The starting design is a 122-residue nanobody modelled against a lipopolysaccharide kinase from Gammaproteobacteria, with all three CDR loops and part of its framework touching the target.

Target sequence: MDDFMAPEWRPVFEENGLGTFESLWSLEADWFEPPNHRRGGWSGVARVALQMPDGEQAFIFLKRQENHIRKTWRHPFRGEPTFRAEARNLRLLNTRGIAAPQMVCYAERRSSSGWKVILATLELEGYLPMDRLIEDWRQQDWSGARALRRALIPEVADLLRRFHALKQAHNALHAKHIFIDPDNRTACLIDLEKMRPRLTRHQAMLRDLDTLNRRTRYISRTDRLRFLLAYLEKNRLDPEARRIWKRLVKMQERKPRKR

Starting binder: QVQLVESGGALVQPGGSLRLSCAASGFTVSYANMRWYRQAPGKEREWVATIRLGGGEIAYEDSVKGRFTISRDDARNTVYLQMNSLKPEDTAVYYCAKTRYNLDTGKYENSWGQGTQVTVSS

Every structure here is model-generated and every effect on binding is predicted, not measured. Numbering is sequential along each chain, with no antibody scheme, and all mutations are in the binder.

The site is rich in acidic residues. Target E125 lies at its centre, meeting binder N33 and R35 and forming a backbone hydrogen bond with binder Y101. Binder R45, R52, K98 and R100 form salt bridges with target E56, E123, D183 and D181, respectively, while binder Y31, L53, L103 and Y108 cover hydrophobic patches.

## Step 1: Position 100

Would the R100->K variant bind better or worse than the start? Worse: predicted binding drops.

R100 pairs with target D181 and rests against target N184. Lysine keeps the charge, but the variant cannot be placed reliably on the target, so contacts do not explain the loss.

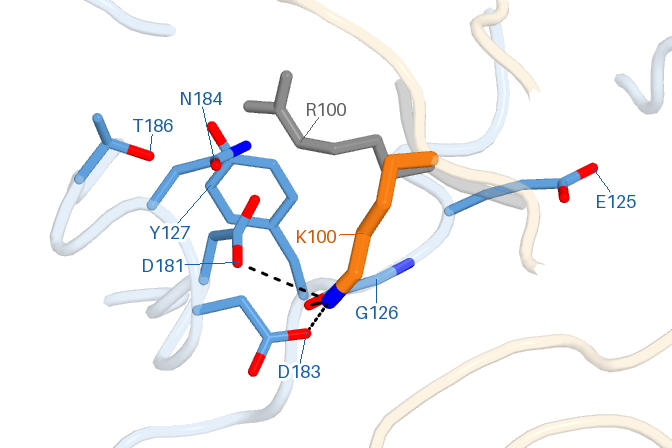
R100->K near target D181 and N184, with the old side chain gray, the new one orange and target residues blue. Here and below, any dashes link polar atoms that lie close in one sampled model; the description keeps to bonds found in a majority of the models.

## Step 2: Positions 53, 55 and 108

Do L53->V, G55->S and Y108->D increase binding, decrease it or leave it unchanged? They decrease it in the prediction.

Binder L53 touches target L128, and binder G55 has no steady partner. Y108 lies against target W9, A58, L122 and E125. Aspartate may be unwelcome so near a glutamate, but with three mutations and no dependable pose, the cause stays open.

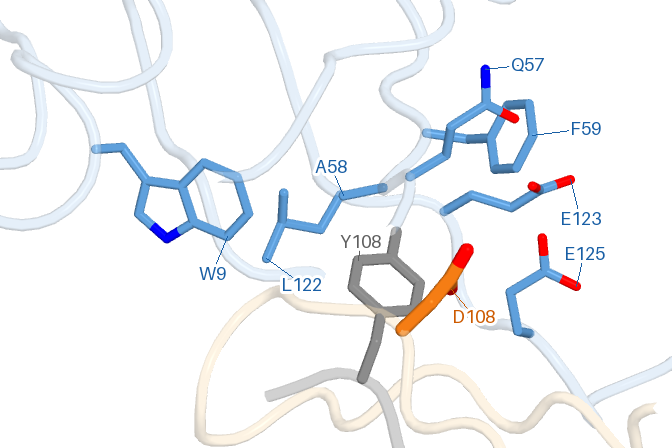
Y108->D overlaid on the earlier pose, near target W9, L122 and E125.

## Step 3: Position 33

How does N33->H look for binding? Poor: computed binding deteriorates.

N33 hydrogen-bonds to target E125. A rigid histidine ring may fit badly beside that busy residue, though the variant's placement is too uncertain to tell.

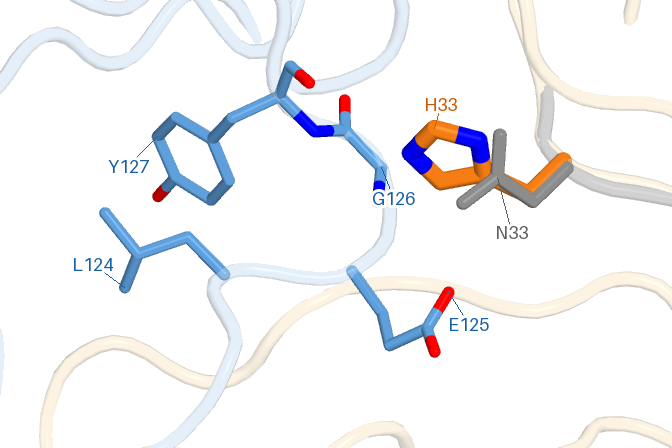
N33->H overlaid on the earlier pose, near target E125 and G126.

## Step 4: Position 31

Does binding survive Y31->T intact? No, it is predicted to weaken.

Y31 covers target L133 and P182. The variant has no trustworthy pose, but threonine is plausibly too short to reach this hydrophobic patch.

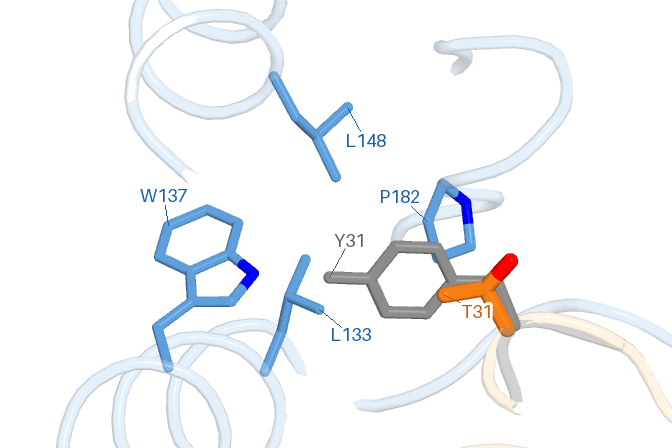
Y31->T overlaid on the earlier pose, near target L133 and P182.

## Step 5: Positions 33, 100 and 103

Would N33->K, R100->K and L103->Y make a better or worse binder? Worse, with an expected drop in binding.

This changes the partners of target E125 and D181 and enlarges the leucine lying against target Y127 and C188. No reliable pose emerges. Since R100->K loses on its own, we learn little about the other two.

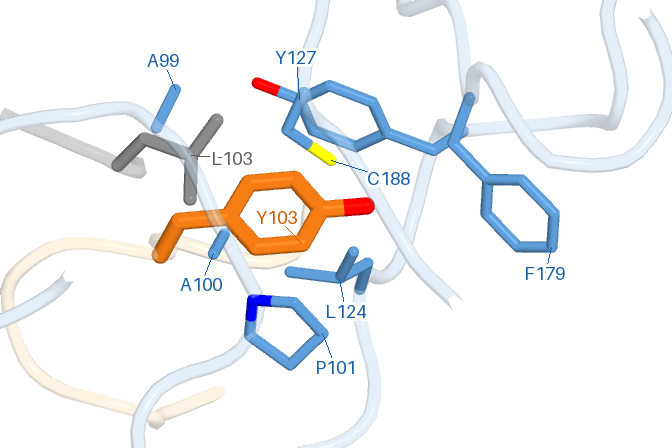
L103->Y overlaid on the earlier pose, near target Y127 and C188.

## Step 6: Position 31

Is binding increased, decreased or unchanged by Y31->M? It is essentially unchanged in the prediction.

The binder sits differently, however: M31 touches target W9 and M52, whereas Y31 meets target L133 and P182. The tie therefore does not show that methionine can do tyrosine's job. The start remains the best design so far.

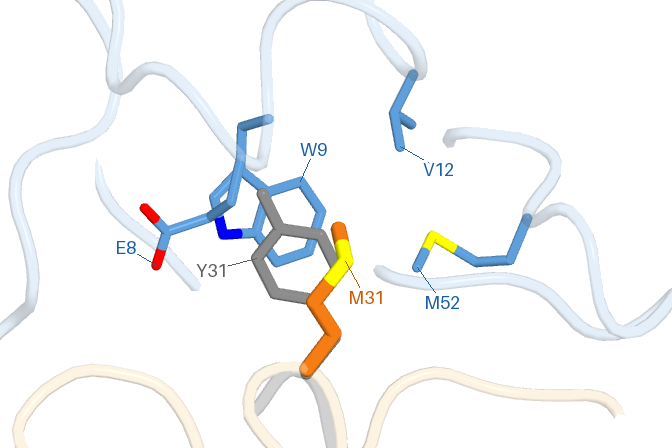
Y31->M near target W9 and M52, with the old binder overlaid on the new pose.

## Step 7: Position 30

How does S30->R look? Very promising: predicted binding improves greatly.

Serine makes no lasting contact, while arginine forms a salt bridge with target D136 and leans on target Q140. Its length and charge probably let it reach a helix that serine cannot. S30->R is carried forward.

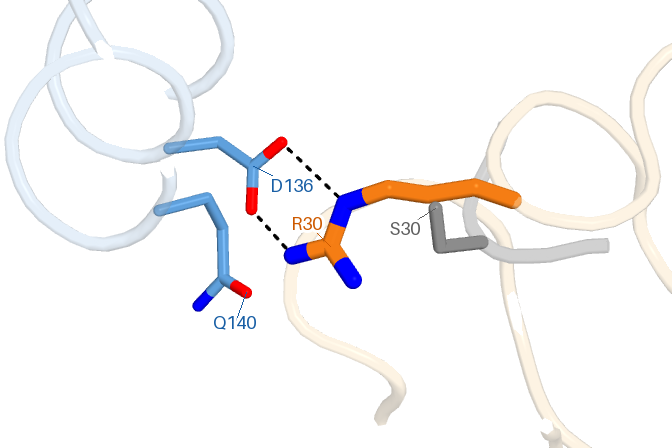
S30->R beside target D136 and Q140.

## Step 8: Positions 28, 99 and 106

Does binding survive T28->I, T99->K and G106->T? Yes, and it is predicted to improve.

Like T99, K99 touches target E125, but it adds a salt bridge to target E56 and a hydrogen bond to the backbone of target Q57. T106 settles against target Q102, which glycine only grazes. Binder position 28 loses a backbone hydrogen bond to target D183. No single mutation can take the credit, and all three are kept.

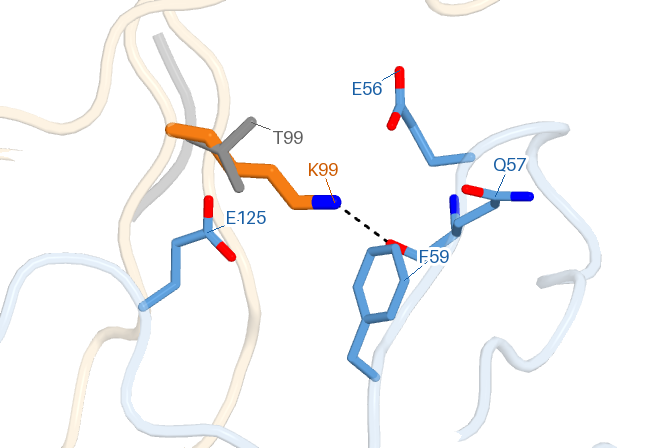
T99->K near target E56, Q57 and E125.

## Step 9: Position 29

Would V29->L bind better or worse than the best design so far? Better: modelled binding improves.

Neither residue has a steady target contact. Elsewhere, binder I28 gains a backbone hydrogen bond to target D183, binder Y31 trades target L148 for L128, and binder R35 presses against target E56, while binder L53 loses some packing. Leucine may act indirectly by adjusting CDR1. It is kept.

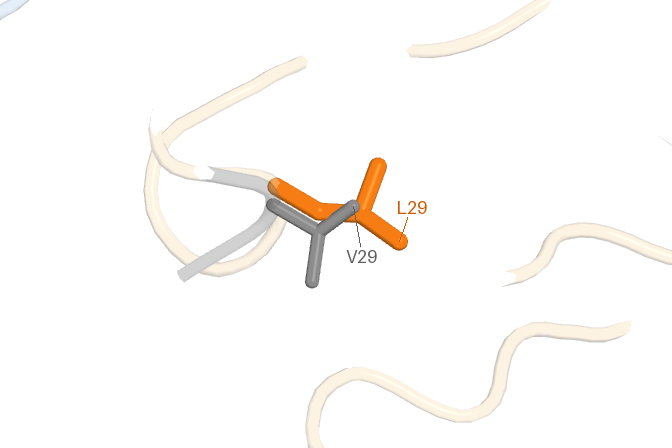
V29->L, with no target residue close enough to draw.

## Step 10: Positions 52, 98 and 108

Do R52->V, K98->H and Y108->V raise binding, lower it or leave it alone? They are predicted to lower it.

R52 gives up salt bridges to target E123 and E125, K98 its bridge to target D183, and Y108 its hold on target W9, E123 and E125. None of the replacements makes steady contact. These losses probably outweigh any relief from removing a positive charge near target R47.

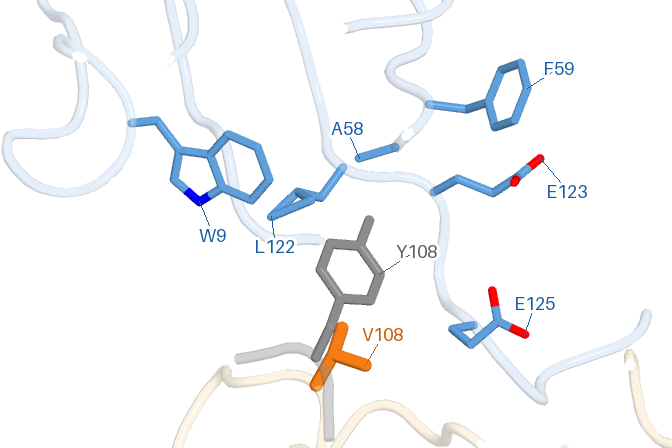
Y108->V near target W9, E123 and E125.

## Step 11: Position 99

How does K99->R look for binding? Unremarkable, with computed binding about the same.

Arginine forms a salt bridge with target E125 instead of E56, while binder R52 loses its own bridge to that E125. The charge pairs seem merely reshuffled, and K99 stays.

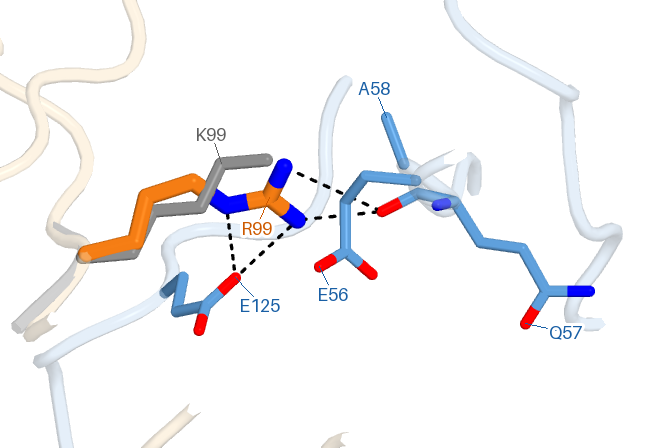
K99->R near target E56, Q57 and E125.

## Step 12: Position 99

Does binding survive K99->P intact? Yes, it is predicted to hold.

Proline loses the salt bridge to target E56 but still lies against target E125. This suggests the bridge is dispensable, and cautions against crediting it for step 8. K99 is retained.

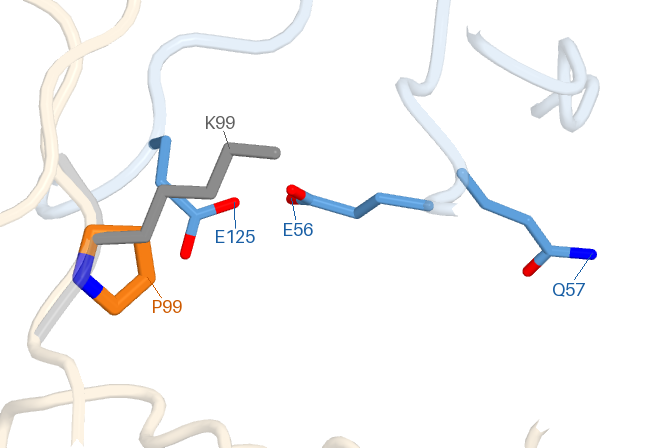
K99->P near target E56, Q57 and E125.

## Step 13: Positions 32, 33 and 103

Would a variant with A32->S, N33->D and L103->K bind better or worse? Worse: expected binding falls.

Binder position 32 has no steady contact either way. D33 replaces a hydrogen bond to target E125 with a like charge, and K103 leaves target Y127 and C188 to skim target T186. Repulsion and lost hydrophobic packing are both plausible causes.

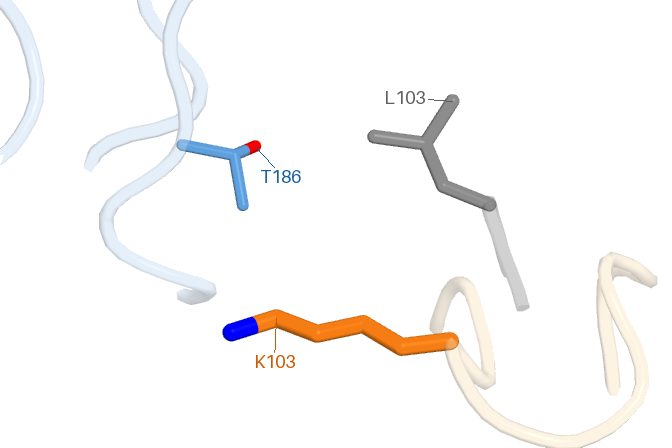
L103->K near target T186, with the old binder overlaid on the new pose.

## Step 14: Positions 99, 103 and 106

Is binding increased, decreased or unchanged with K99->T, L103->R and T106->G? Decreased, according to the prediction.

Two mutations restore starting residues, giving up the bridge to target E56 and a light touch on target Q102. R103 rests on target T186 instead of Y127 and C188. Again a charged residue leaves leucine's patch, though its share of the loss is not isolated.

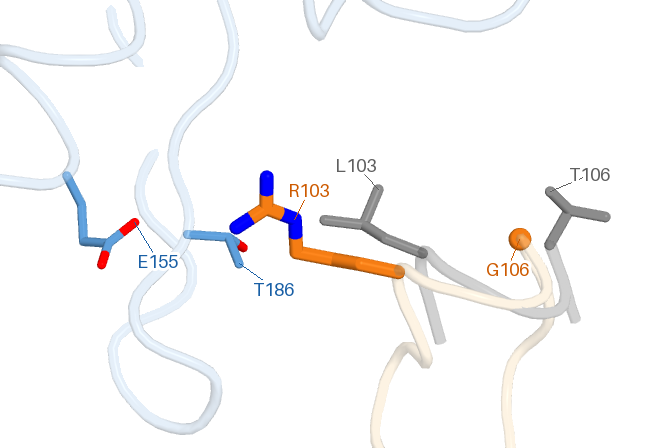
L103->R and T106->G with target E155 and T186, the old binder overlaid on the new pose.

## Step 15: Position 53

How does L53->K look? Neutral: predicted binding hardly moves.

Leucine sits against target L128, whereas lysine only brushes target Y127 and L128. That packing may matter little, and L53 stays.

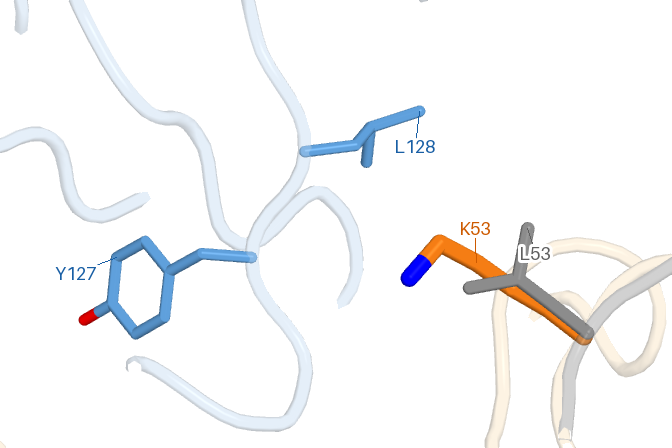
L53->K beside target Y127 and L128.

## Step 16: Position 106

Does binding come through T106->Q intact? Yes, it is about the same in the model.

Glutamine lies more fully against target Q102, which threonine touches only lightly in the best design so far. The extra contact apparently adds little, so T106 stays.

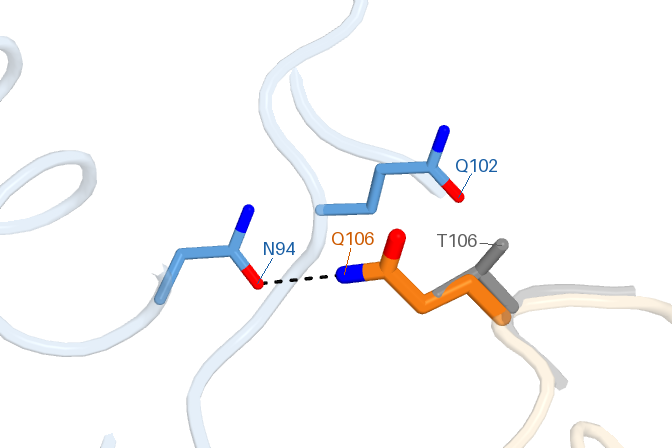
T106->Q near target N94 and Q102.

## Step 17: Positions 33, 100 and 108

Would N33->M, R100->H and Y108->N bind better or worse? Neither: predicted binding is about the same.

M33 touches target E125 without asparagine's hydrogen bond. H100 loses target D181 and N184, and N108 loses target W9, E123 and E125. Binder R30, Y31 and L53 gain some packing, but other contacts disappear, so the interface does not explain the tie. It does suggest that N33, R100 and Y108 are not indispensable. These mutations are not kept.

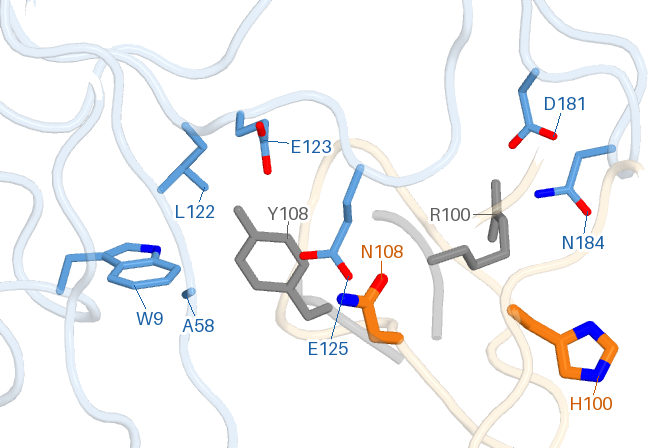
Y108->N and R100->H near target W9, E125, D181 and N184.

## What this target wants

The best design overall comes from step 9. It carries T28->I, V29->L, S30->R, T99->K and G106->T, and is predicted to bind far better than the start.

Final binder: QVQLVESGGALVQPGGSLRLSCAASGFILRYANMRWYRQAPGKEREWVATIRLGGGEIAYEDSVKGRFTISRDDARNTVYLQMNSLKPEDTAVYYCAKKRYNLDTTKYENSWGQGTQVTVSS

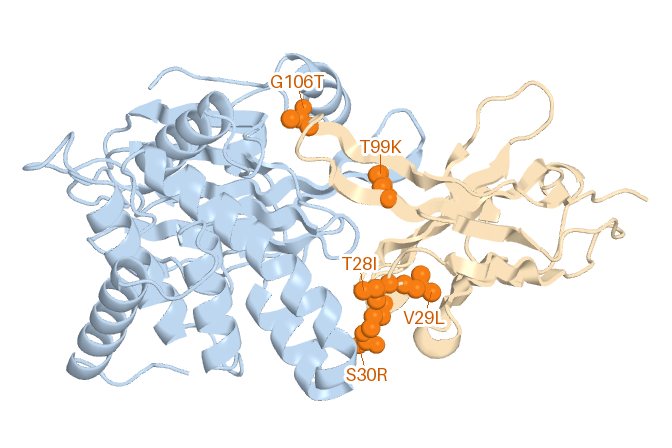
The final complex, with the target pale blue, the binder pale orange and side chains that differ from the start as orange spheres.

The predictions favor a binder that meets this acidic surface with positive charges and covers the hydrophobic patches between them. The clearest individual gains come from binder R30, which reaches target D136, and binder L29, which seems to work indirectly.

In the models, binder N33, R35, R52 and Y101 surround target E125, and binder K98 and R100 pair with target D183 and D181, although R35 and Y101 are never varied. The results lean toward a large side chain at binder position 31 and, from combined mutations only, leucine at 103. Binder Y108 covers target W9 but is replaceable in at least one combination, and binder positions 53, 99 and 106 tolerate the single changes tried.

On the binder, the predictions disfavor threonine at 31, histidine at 33 and lysine at 100. With less certainty, they also argue against aspartate at 33 or 108, a positive charge at 103, and removing R52, K98 and Y108 together.